Scientist: The surface this antibody Fv covers combines helical stretches and a loop of an HTH cro/C1-type domain-containing protein from Desulfosporosinus.

The target sequence, possibly one domain of that protein, is MSIGRIISMNIKFFRKSKRLTQEMLAEKVEVSSVYISYIERGSKVPSLELLERISNALGVNPALLLFQENDPKDLEIKKLVGTVSGLEKSTIQFINEMVIAFLNFKDPTHS

The starting Fv is VH: QVQLQESGPGLVAPSQSLSITCTVSGFSLTSYAVNWVRQPPGKGLEWLGMIESSGSAEYNSALKSRLSISKDNSKSQVFLKMNSLHTDDTARYYCARDVFMIMGYWGQGTTVTVSS VL: DIVLTQSPASLSASVGETVTITCRASGNIGDGLAWYQQKQGKSPQLLVYYGDYLEDGVPSRFSGSGSGTQYSLKINSLQPDDFGSYYCQHFSTPPWTFGGGTKLEIK

Computed backbone of the complex, before any changes:
């Protein structure tokens, strides 16, 4: 799969995850809604500058727009990042501590 | 460049085990998942299972008790094993590479006939 | 397990016609659907993925649509090369089941 297709699919995924229409995203990044439609269909590849603006509008690191899903778990990881990315730092730290505590309880021989 | 090729026994007796090898080139098994799919003569496609880049496997729930999927990353080989064969297991067996949960690259398939 | 119901099971059409094949899921699969073409004696070939993306080299007369539980593959202006079998497949949760297939035959 080409990098252009990967970008198209990830923009669509995170836009829908944030409950944004193509028009809303287009307004945030100051392009036409038709141009967002072309990007999401794979007809146009965004410049690196536009890709950065899109990532900021979606509230995700630009690297996530290049993320290739190779395994079923990769989709779940992407969903998890989307869920926690908008939370306060202290809340994310607490969630991580809960995950660590769960893992230690599940397999105490690795504590 | 990306290629998958299945190699199997051709003819197998009922109640025996089937072993098929998928040899891949042009990509690493440490970076891509591989699916197994079969097609009985004149019938549709049936997903059998997959092996993830990590080595974890998923199986068709109806066949799970008889299937085992494994791989050798260094040899670029994926293995399908099916126990307790029936004549209904006669099919063409394919391996296919997975990315974004889609199978864009398929092998030619290998025909396995289960018959006495 | 998600069950995919394709319809029709078979279809006869003439060159130049437009046909639509449907795939209905037993539960919501979002955009996690692909369409494959299989010509007799050949391996399946990916046509449409993630709901509506065309694979490279697939003619624009093919299009996918739908979301949730209802999906369609539309083939405009049928060509002789389009006759064969078509399968949908989902990728929402394992197992990655296929639809039963649609055989497209020349009238």
């Amino acid at each position: 799969m080409s990098i252009g297709r990967i970008i198209s699919m990830n923009i669509k995924f995170f836009r829908k995850s944030k409950r944004l229409t193509q028009e809303m995203l287009a307004e945030k990044v100051e392009v036409s809604s038709v141009y967002i439609s072309y990007i999401e269909r794979g007809s146009k590849v965004p410049s690196l500058e536009l890709l950065e603006r899109i990532s900021n509008a979606l509230g995700v690191n630009p690297a996530l727009l290049l993320f290739q899903e190779n395994d079923p778990k990769d989709l779940e990881i992407k969903k998890l990042v989307g869920t926690v990315s908008g939370l306060e730092k202290s809340t994310i730290q607490f969630i991580n501590e809960m995950v660590i505590a769960f893992l230690n309880f599940k397999d105490p021989t690795h504590s | 460049q990306v290629q998958l090729q299945e190699s199997g026994p051709g003819l197998v007796a009922p109640s025996q085990s089937l072993s098929i090898t998928c040899t891949v080139s042009g990509f690493s098994l440490t970076s891509y998942a591989v699916n197994w799919v079969r097609q009985p003569p004149g019938k549709g496609l049936e997903w059998l299972g997959m092996i993830e880049s990590s080595g974890s496997a998923e199986y068709n729930s109806a066949l799970k008790s008889r299937l085992s999927i494994s791989k050798d990353n260094s040899k670029s080989q994926v293995f399908l094993k099916m126990n307790s064969l029936h004549t209904d297991d006669t099919a063409r067996y394919y391996c296919a590479r997975d990315v974004f949960m889609i199978m864009g690259y398929w092998g030619q398939g290998t025909t396995v006939t289960v018959s006495s | 397990d998600i069950v995919l119901t394709q319809s029709p099971a078979s279809l006869s059409a003439s060159v130049g016609e437009t046909v639509t094949i449907t795939c209905r899921a037993s539960g919501n699969i979002g955009d996690g659907l692909a369409w494959y073409q299989q010509k007799q004696g050949k391996s399946p070939q990916l046509l449409v993925y993630y709901g509506d993306y065309l694979e490279d080299g697939v003619p624009s007369r093919f299009s996918g649509s739908g979301s949730g539980t209802q999906y369609s593959l539309k083939i405009n202006s049928l060509q002789p090369d389009d006759f064969g079998s078509y399968y949908c497949q989902h990728f929402s949760t394992p197992p990655w089941t296929f639809g039963g297939g649609t055989k497209l035959e020349i009238k």

Colleague: Numbering sequentially along each chain, the heavy chain lies mainly over target Q68 to P72, and the light chain over R5, M9, K12, K16 and E40. Residues without a chain label are the target's. However plausible they look, all structures and binding effects here are computed, not measured.

Scientist: The first candidate combines heavy-chain F100Y with light-chain D31I and Y49W. The phenylalanine contacts M1, I6, M9, Q68 and E69, the aspartate pairs with K16, and the tyrosine rests on R5 and M9. What happens?

Colleague: Predicted affinity is lower, so the starting design remains the reference, our best so far. No reliable binding arrangement emerges, leaving the cause uncertain.

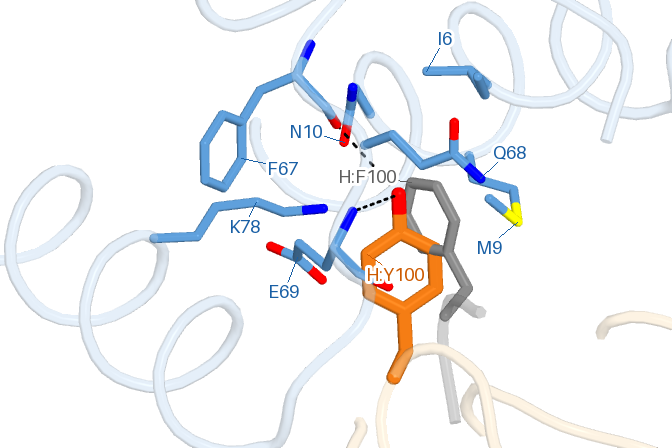
Heavy-chain F100Y near M9, Q68 and E69, with old side chains gray, new ones orange and target residues blue. The close-ups each come from a single predicted structure, whose polar contacts are dashed; only those that persist from model to model count as bonds in the text.

Scientist: What about heavy-chain F100Y with light-chain Y50F, whose tyrosine touches M9?

Colleague: That pair is computed to be unfavorable. One ring gains a hydroxyl and another loses one, but the placement is too uncertain to interpret.

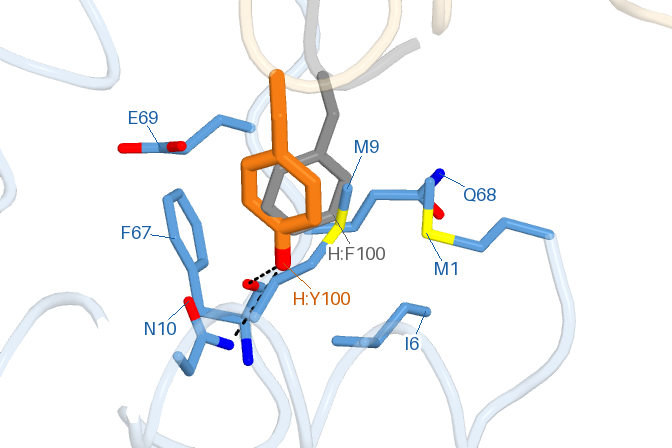
Heavy-chain F100Y near M1, M9 and E69.

Scientist: And heavy-chain F100Y with I102P, replacing an isoleucine that contacts M1?

Colleague: Predicted affinity is again lower, without a dependable complex. All three candidates share F100Y, so its hydroxyl may fit poorly, though it never appears alone.

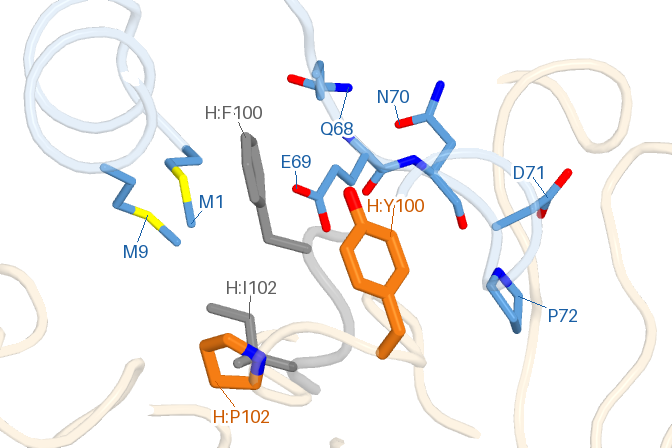
Heavy-chain F100Y and I102P near M1 and Q68 to P72, overlaid on the earlier design's pose.

Scientist: Light-chain G32F and S92N change two residues with no consistent target contact. How do they fare?

Colleague: Predicted affinity is much higher, and this becomes the reference. The new ring lies against F13, L75 and K79, while the asparagine hydrogen-bonds to K79 through both backbone and side chain. Covering hydrophobic surface and adding polar bonds probably outweighs a lost backbone bond between heavy-chain F100 and E69. The edits share the credit.

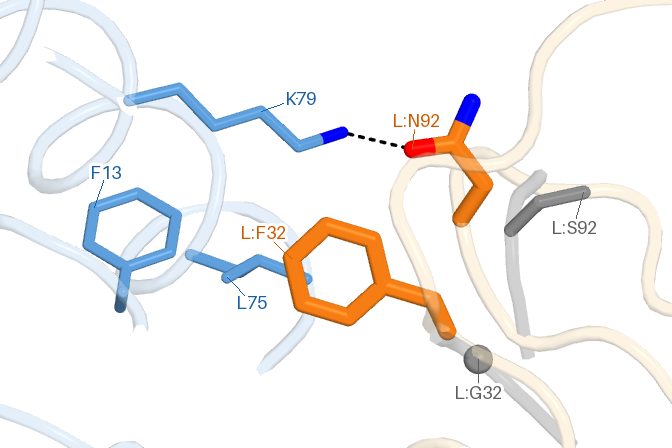
Light-chain G32F and S92N beside F13, L75 and K79.

Scientist: Next come heavy-chain F100N and M101L. The phenylalanine now touches M1, M9, Q68 and E69, and the methionine spans E69 to P72.

Colleague: These are computed to be strongly favorable, and both enter the reference. The asparagine keeps M1 and hydrogen-bonds to E69, while the leucine contacts E69, D71, P72 and now L75. A smaller polar residue may suit the loop's edge, with branched leucine fitting the hydrophobic surface nearby.

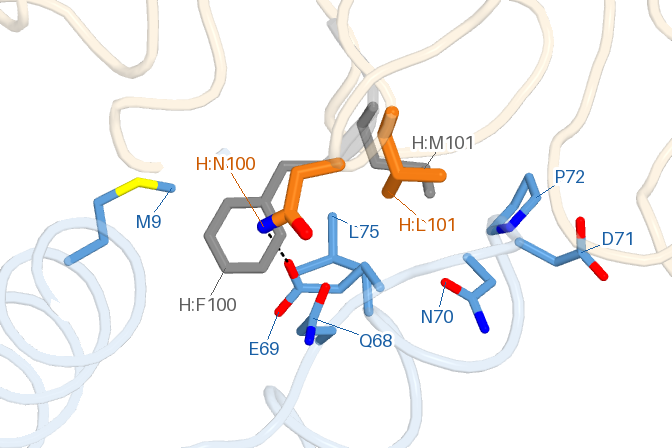
Heavy-chain F100N and M101L near E69, P72 and L75.

Scientist: Consider heavy-chain E58Y and light-chain D31E. The original glutamate has no regular partner, and the aspartate forms a salt bridge with K16.

Colleague: Predicted affinity is lower. The tyrosine reaches P72 and the longer acid bridges both K12 and K16, while heavy-chain S54 loses a backbone hydrogen bond to D71. The contacts don't clearly explain the decline, but exposed salt bridges often add little because they compete with water.

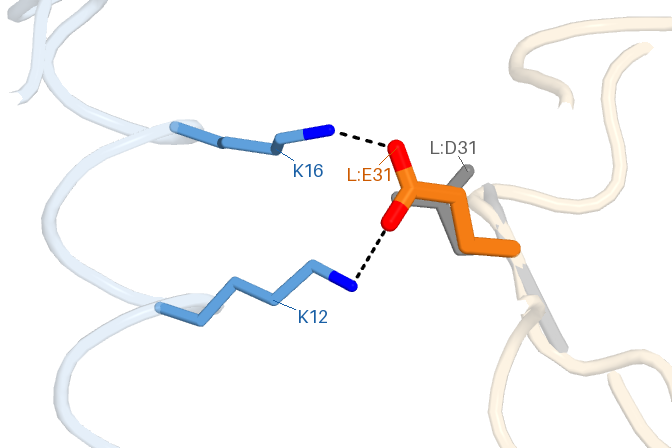
Light-chain D31E with K12 and K16.

Scientist: Suppose those two edits come with light-chain G30N, at a glycine that stays off the target?

Colleague: The trio is also computed to be unfavorable. The asparagine finds no lasting partner and the other contact changes recur, so the reference stands.

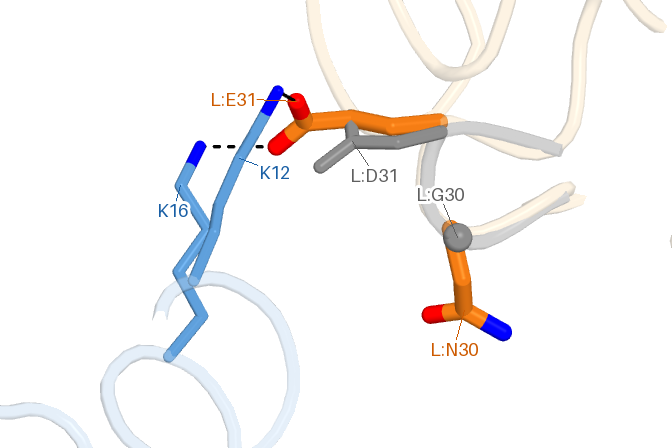
Light-chain D31E and G30N near K12 and K16.

Scientist: What if heavy-chain E58Y accompanies S53T? That serine hydrogen-bonds to D71 through backbone and side chain.

Colleague: Predicted affinity is essentially unchanged, so neither is kept. Threonine preserves both bonds and adds packing on D71, the tyrosine meets P72, and heavy-chain S54 again loses its bond. This hints that light-chain D31E caused the preceding declines, without isolating it.

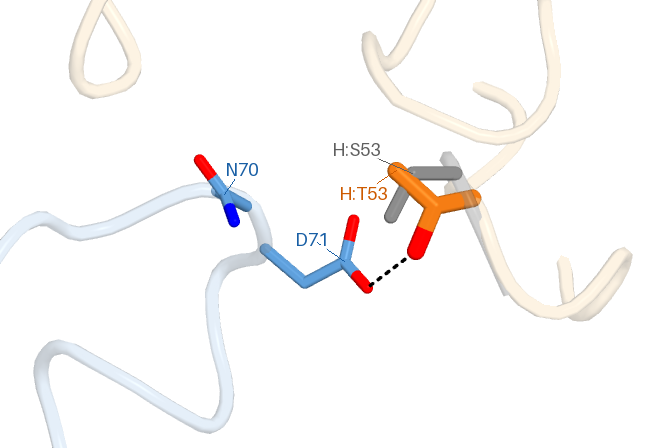
Heavy-chain S53T beside N70 and D71.

Scientist: Now take light-chain L54T, F91Y and T93V. The leucine grazes R5, the phenylalanine grazes L75, and the threonine hydrogen-bonds to E76.

Colleague: Together they are computed to be favorable, and all three join the reference. Light-chain T54 makes a backbone hydrogen bond to R5, the tyrosine still only brushes L75, and the valine gives up the E76 bond for faint contact with E76 and K79. The R5 bond may help, but these small shifts leave the cause open.

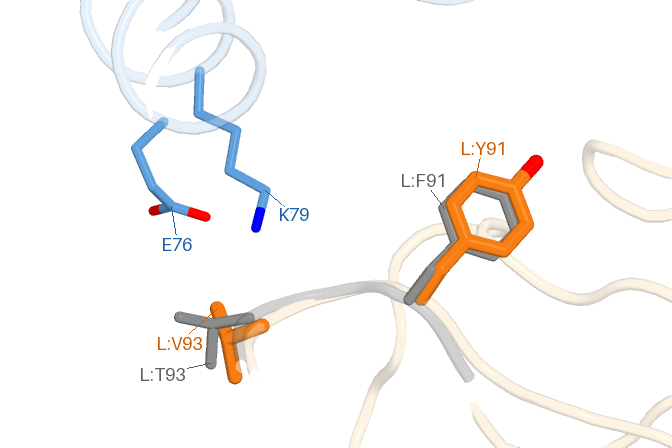
Light-chain T93V and F91Y near E76 and K79.

Scientist: How about heavy-chain E52T with E58Y? The first glutamate touches D71 and P72, putting two negative charges close together, while the second has no steady contact.

Colleague: The effect is computed to be about neutral, and the reference stays. Threonine removes the like-charge pairing but touches only D71, and the tyrosine bonds to D71 and rests on P72. Heavy-chain S53 and S54 lose their D71 bonds, so gains and losses may cancel.

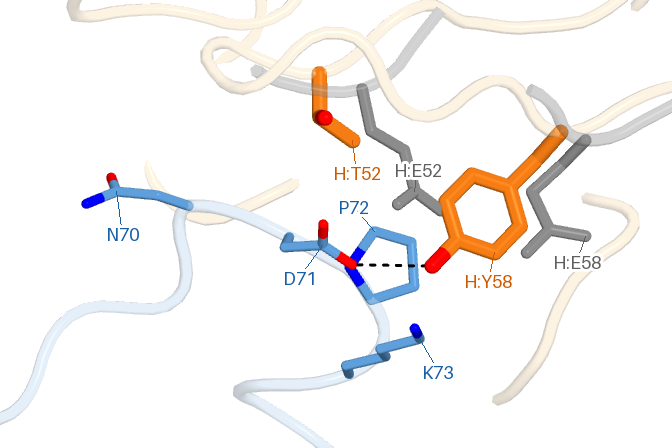
Heavy-chain E52T and E58Y near D71 and P72.

Scientist: And heavy-chain E52T with N100S? The asparagine contacts M1 and bonds to E69's backbone and side chain.

Colleague: Predicted affinity holds about level, so neither edit carries forward. Serine keeps M1 and bonds to Q68 instead, threonine touches D71, and heavy-chain S54 loses its bond. Either small polar residue appears workable at heavy-chain position 100.

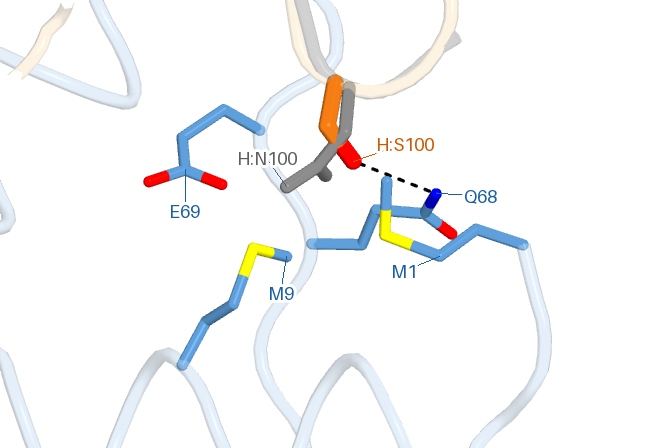
Heavy-chain N100S near M1, Q68 and E69.

Scientist: Light-chain Y50L and Y53Q replace two rings. The first covers M9, K12 and F13. The second contacts R5, S8, M9, K12 and E40, and hydrogen-bonds to the backbones of S8 and E40.

Colleague: Predicted affinity is far lower. Leucine gains a backbone bond to K12 but loses F13, and glutamine retains only the E40 backbone bond. Broad aromatic faces probably cover this helix in a way these replacements cannot.

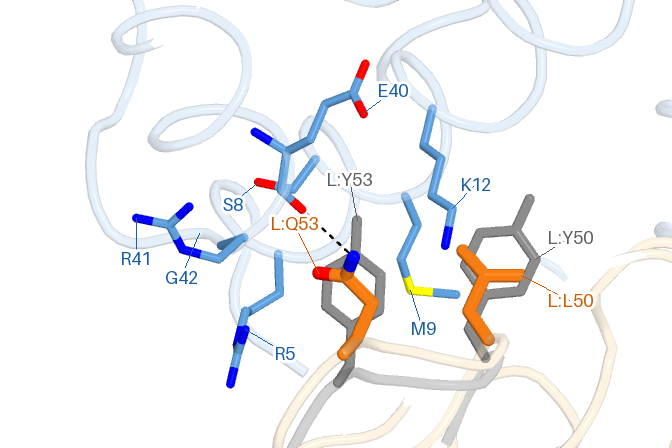
Light-chain Y50L and Y53Q near S8, M9, K12 and E40.

Scientist: What about light-chain Y50L with P94V, where the proline sits against P72?

Colleague: That is computed to be unfavorable. Valine still touches P72, but leucine keeps only M9. Light-chain Y53 also loses packing on S8, and light-chain T54 its R5 bond. The tyrosine may support its neighbors, though losing proline's rigidity could also contribute.

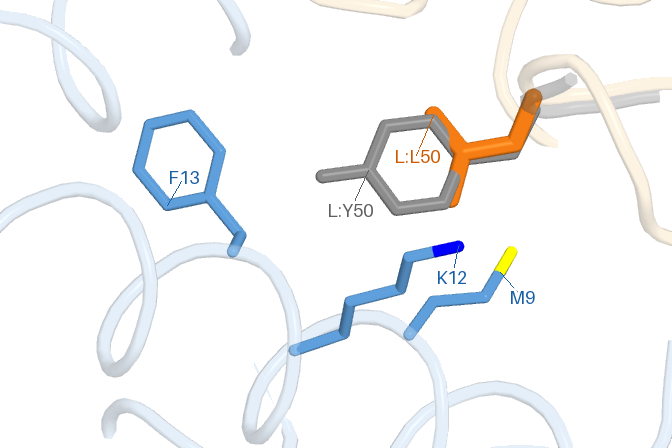
Light-chain Y50L near M9, K12 and F13.

Scientist: In heavy-chain A33L and M50V, the alanine just skims N70 and D71, and the methionine contacts P72. What follows?

Colleague: Lower predicted affinity. Leucine reaches D71 and P72, while valine loses touch with the target. Light-chain D56 gains a salt bridge with R5, but backbone bonds from heavy-chain S54 to D71 and light-chain N92 to K79 disappear. Moving the bulk may shift how the Fv sits.

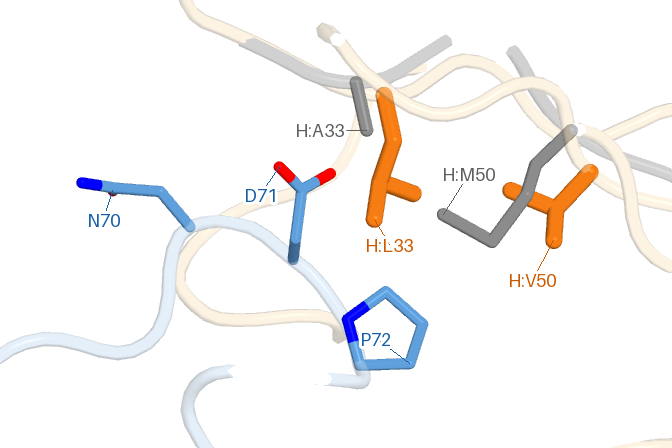
Heavy-chain A33L and M50V near N70, D71 and P72.

Scientist: Take heavy-chain E52F, S53Y and V99G. The glutamate lies against D71 and P72, the serine bonds to D71, and the valine touches M1.

Colleague: The set is computed to be unfavorable. Phenylalanine keeps both contacts, tyrosine trades the D71 bonds for packing on N70, and glycine loses M1. On the heavy chain, M50 also leaves P72, S54 loses its D71 bond, and N100 its bond to E69's side chain. Two rings may be too bulky for this polar loop.

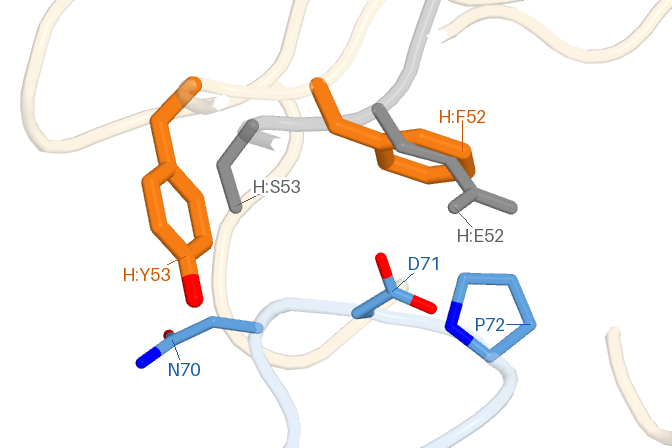
Heavy-chain E52F and S53Y beside N70, D71 and P72.

Scientist: What of light-chain Y49R and N92T? The framework tyrosine touches M1 and M9 and hydrogen-bonds to R5, while the asparagine bonds twice to K79.

Colleague: They are computed to be strongly unfavorable. Arginine keeps M1 and M9 but loses the R5 bond, and threonine retains only its backbone bond to K79. Light-chain Y53 swaps K12 for R41, and heavy-chain S54 and N100 each lose a bond. Positive charge near R5 may be repelled, though either edit could be responsible.

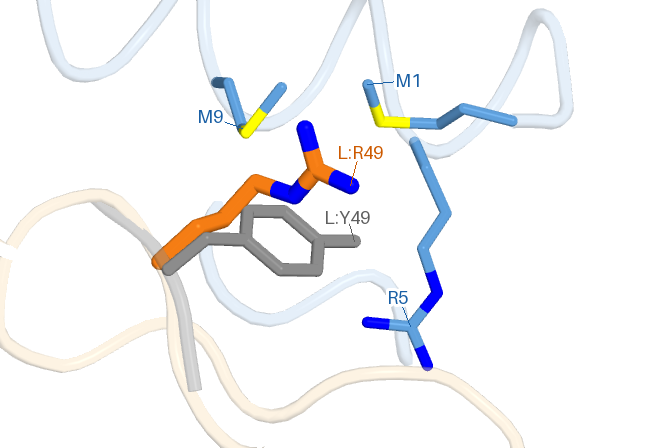
Light-chain Y49R near M1, R5 and M9.

Scientist: Which design is best overall?

Colleague: The reference carrying heavy-chain F100N and M101L with light-chain G32F, L54T, F91Y, S92N and T93V. Its interface is confidently modelled, and its predicted affinity is far higher than at the start.

Its sequence is VH: QVQLQESGPGLVAPSQSLSITCTVSGFSLTSYAVNWVRQPPGKGLEWLGMIESSGSAEYNSALKSRLSISKDNSKSQVFLKMNSLHTDDTARYYCARDVNLIMGYWGQGTTVTVSS VL: DIVLTQSPASLSASVGETVTITCRASGNIGDFLAWYQQKQGKSPQLLVYYGDYTEDGVPSRFSGSGSGTQYSLKINSLQPDDFGSYYCQHYNVPPWTFGGGTKLEIK

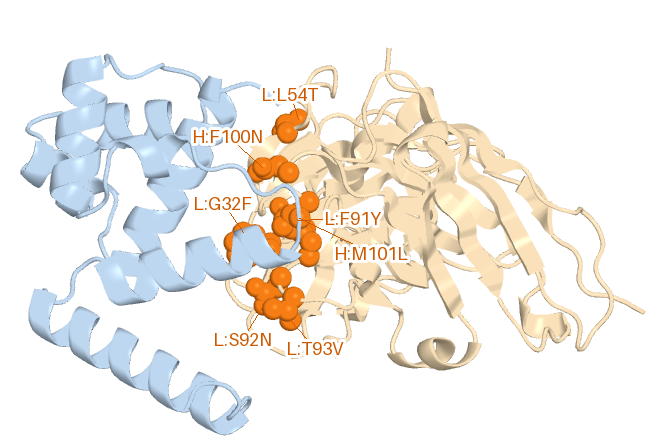
The final complex, with the target pale blue, the binder pale orange and changed side chains as orange spheres.

Scientist: So what does this target want from a binder?

Colleague: The predictions favor light-chain tyrosines at 49, 50 and 53 over the surface around R5 and M9, phenylalanine at 32 against F13 and L75, and asparagine at 92 for K79. Light-chain D31 and D52 complement K16 and K12, while light-chain P94 and W96 cover P72.

On the heavy chain, they favor a small polar residue at 100, leucine at 101, methionine at 50 against P72, and serine or threonine at 53 beside D71. They discourage tyrosine at heavy-chain 100, bulky rings at heavy-chain 52 and 53, replacing those light-chain tyrosines, positive charge near R5, and lengthening light-chain D31 for an extra salt bridge. Since the edits came in groups, these preferences remain inferences.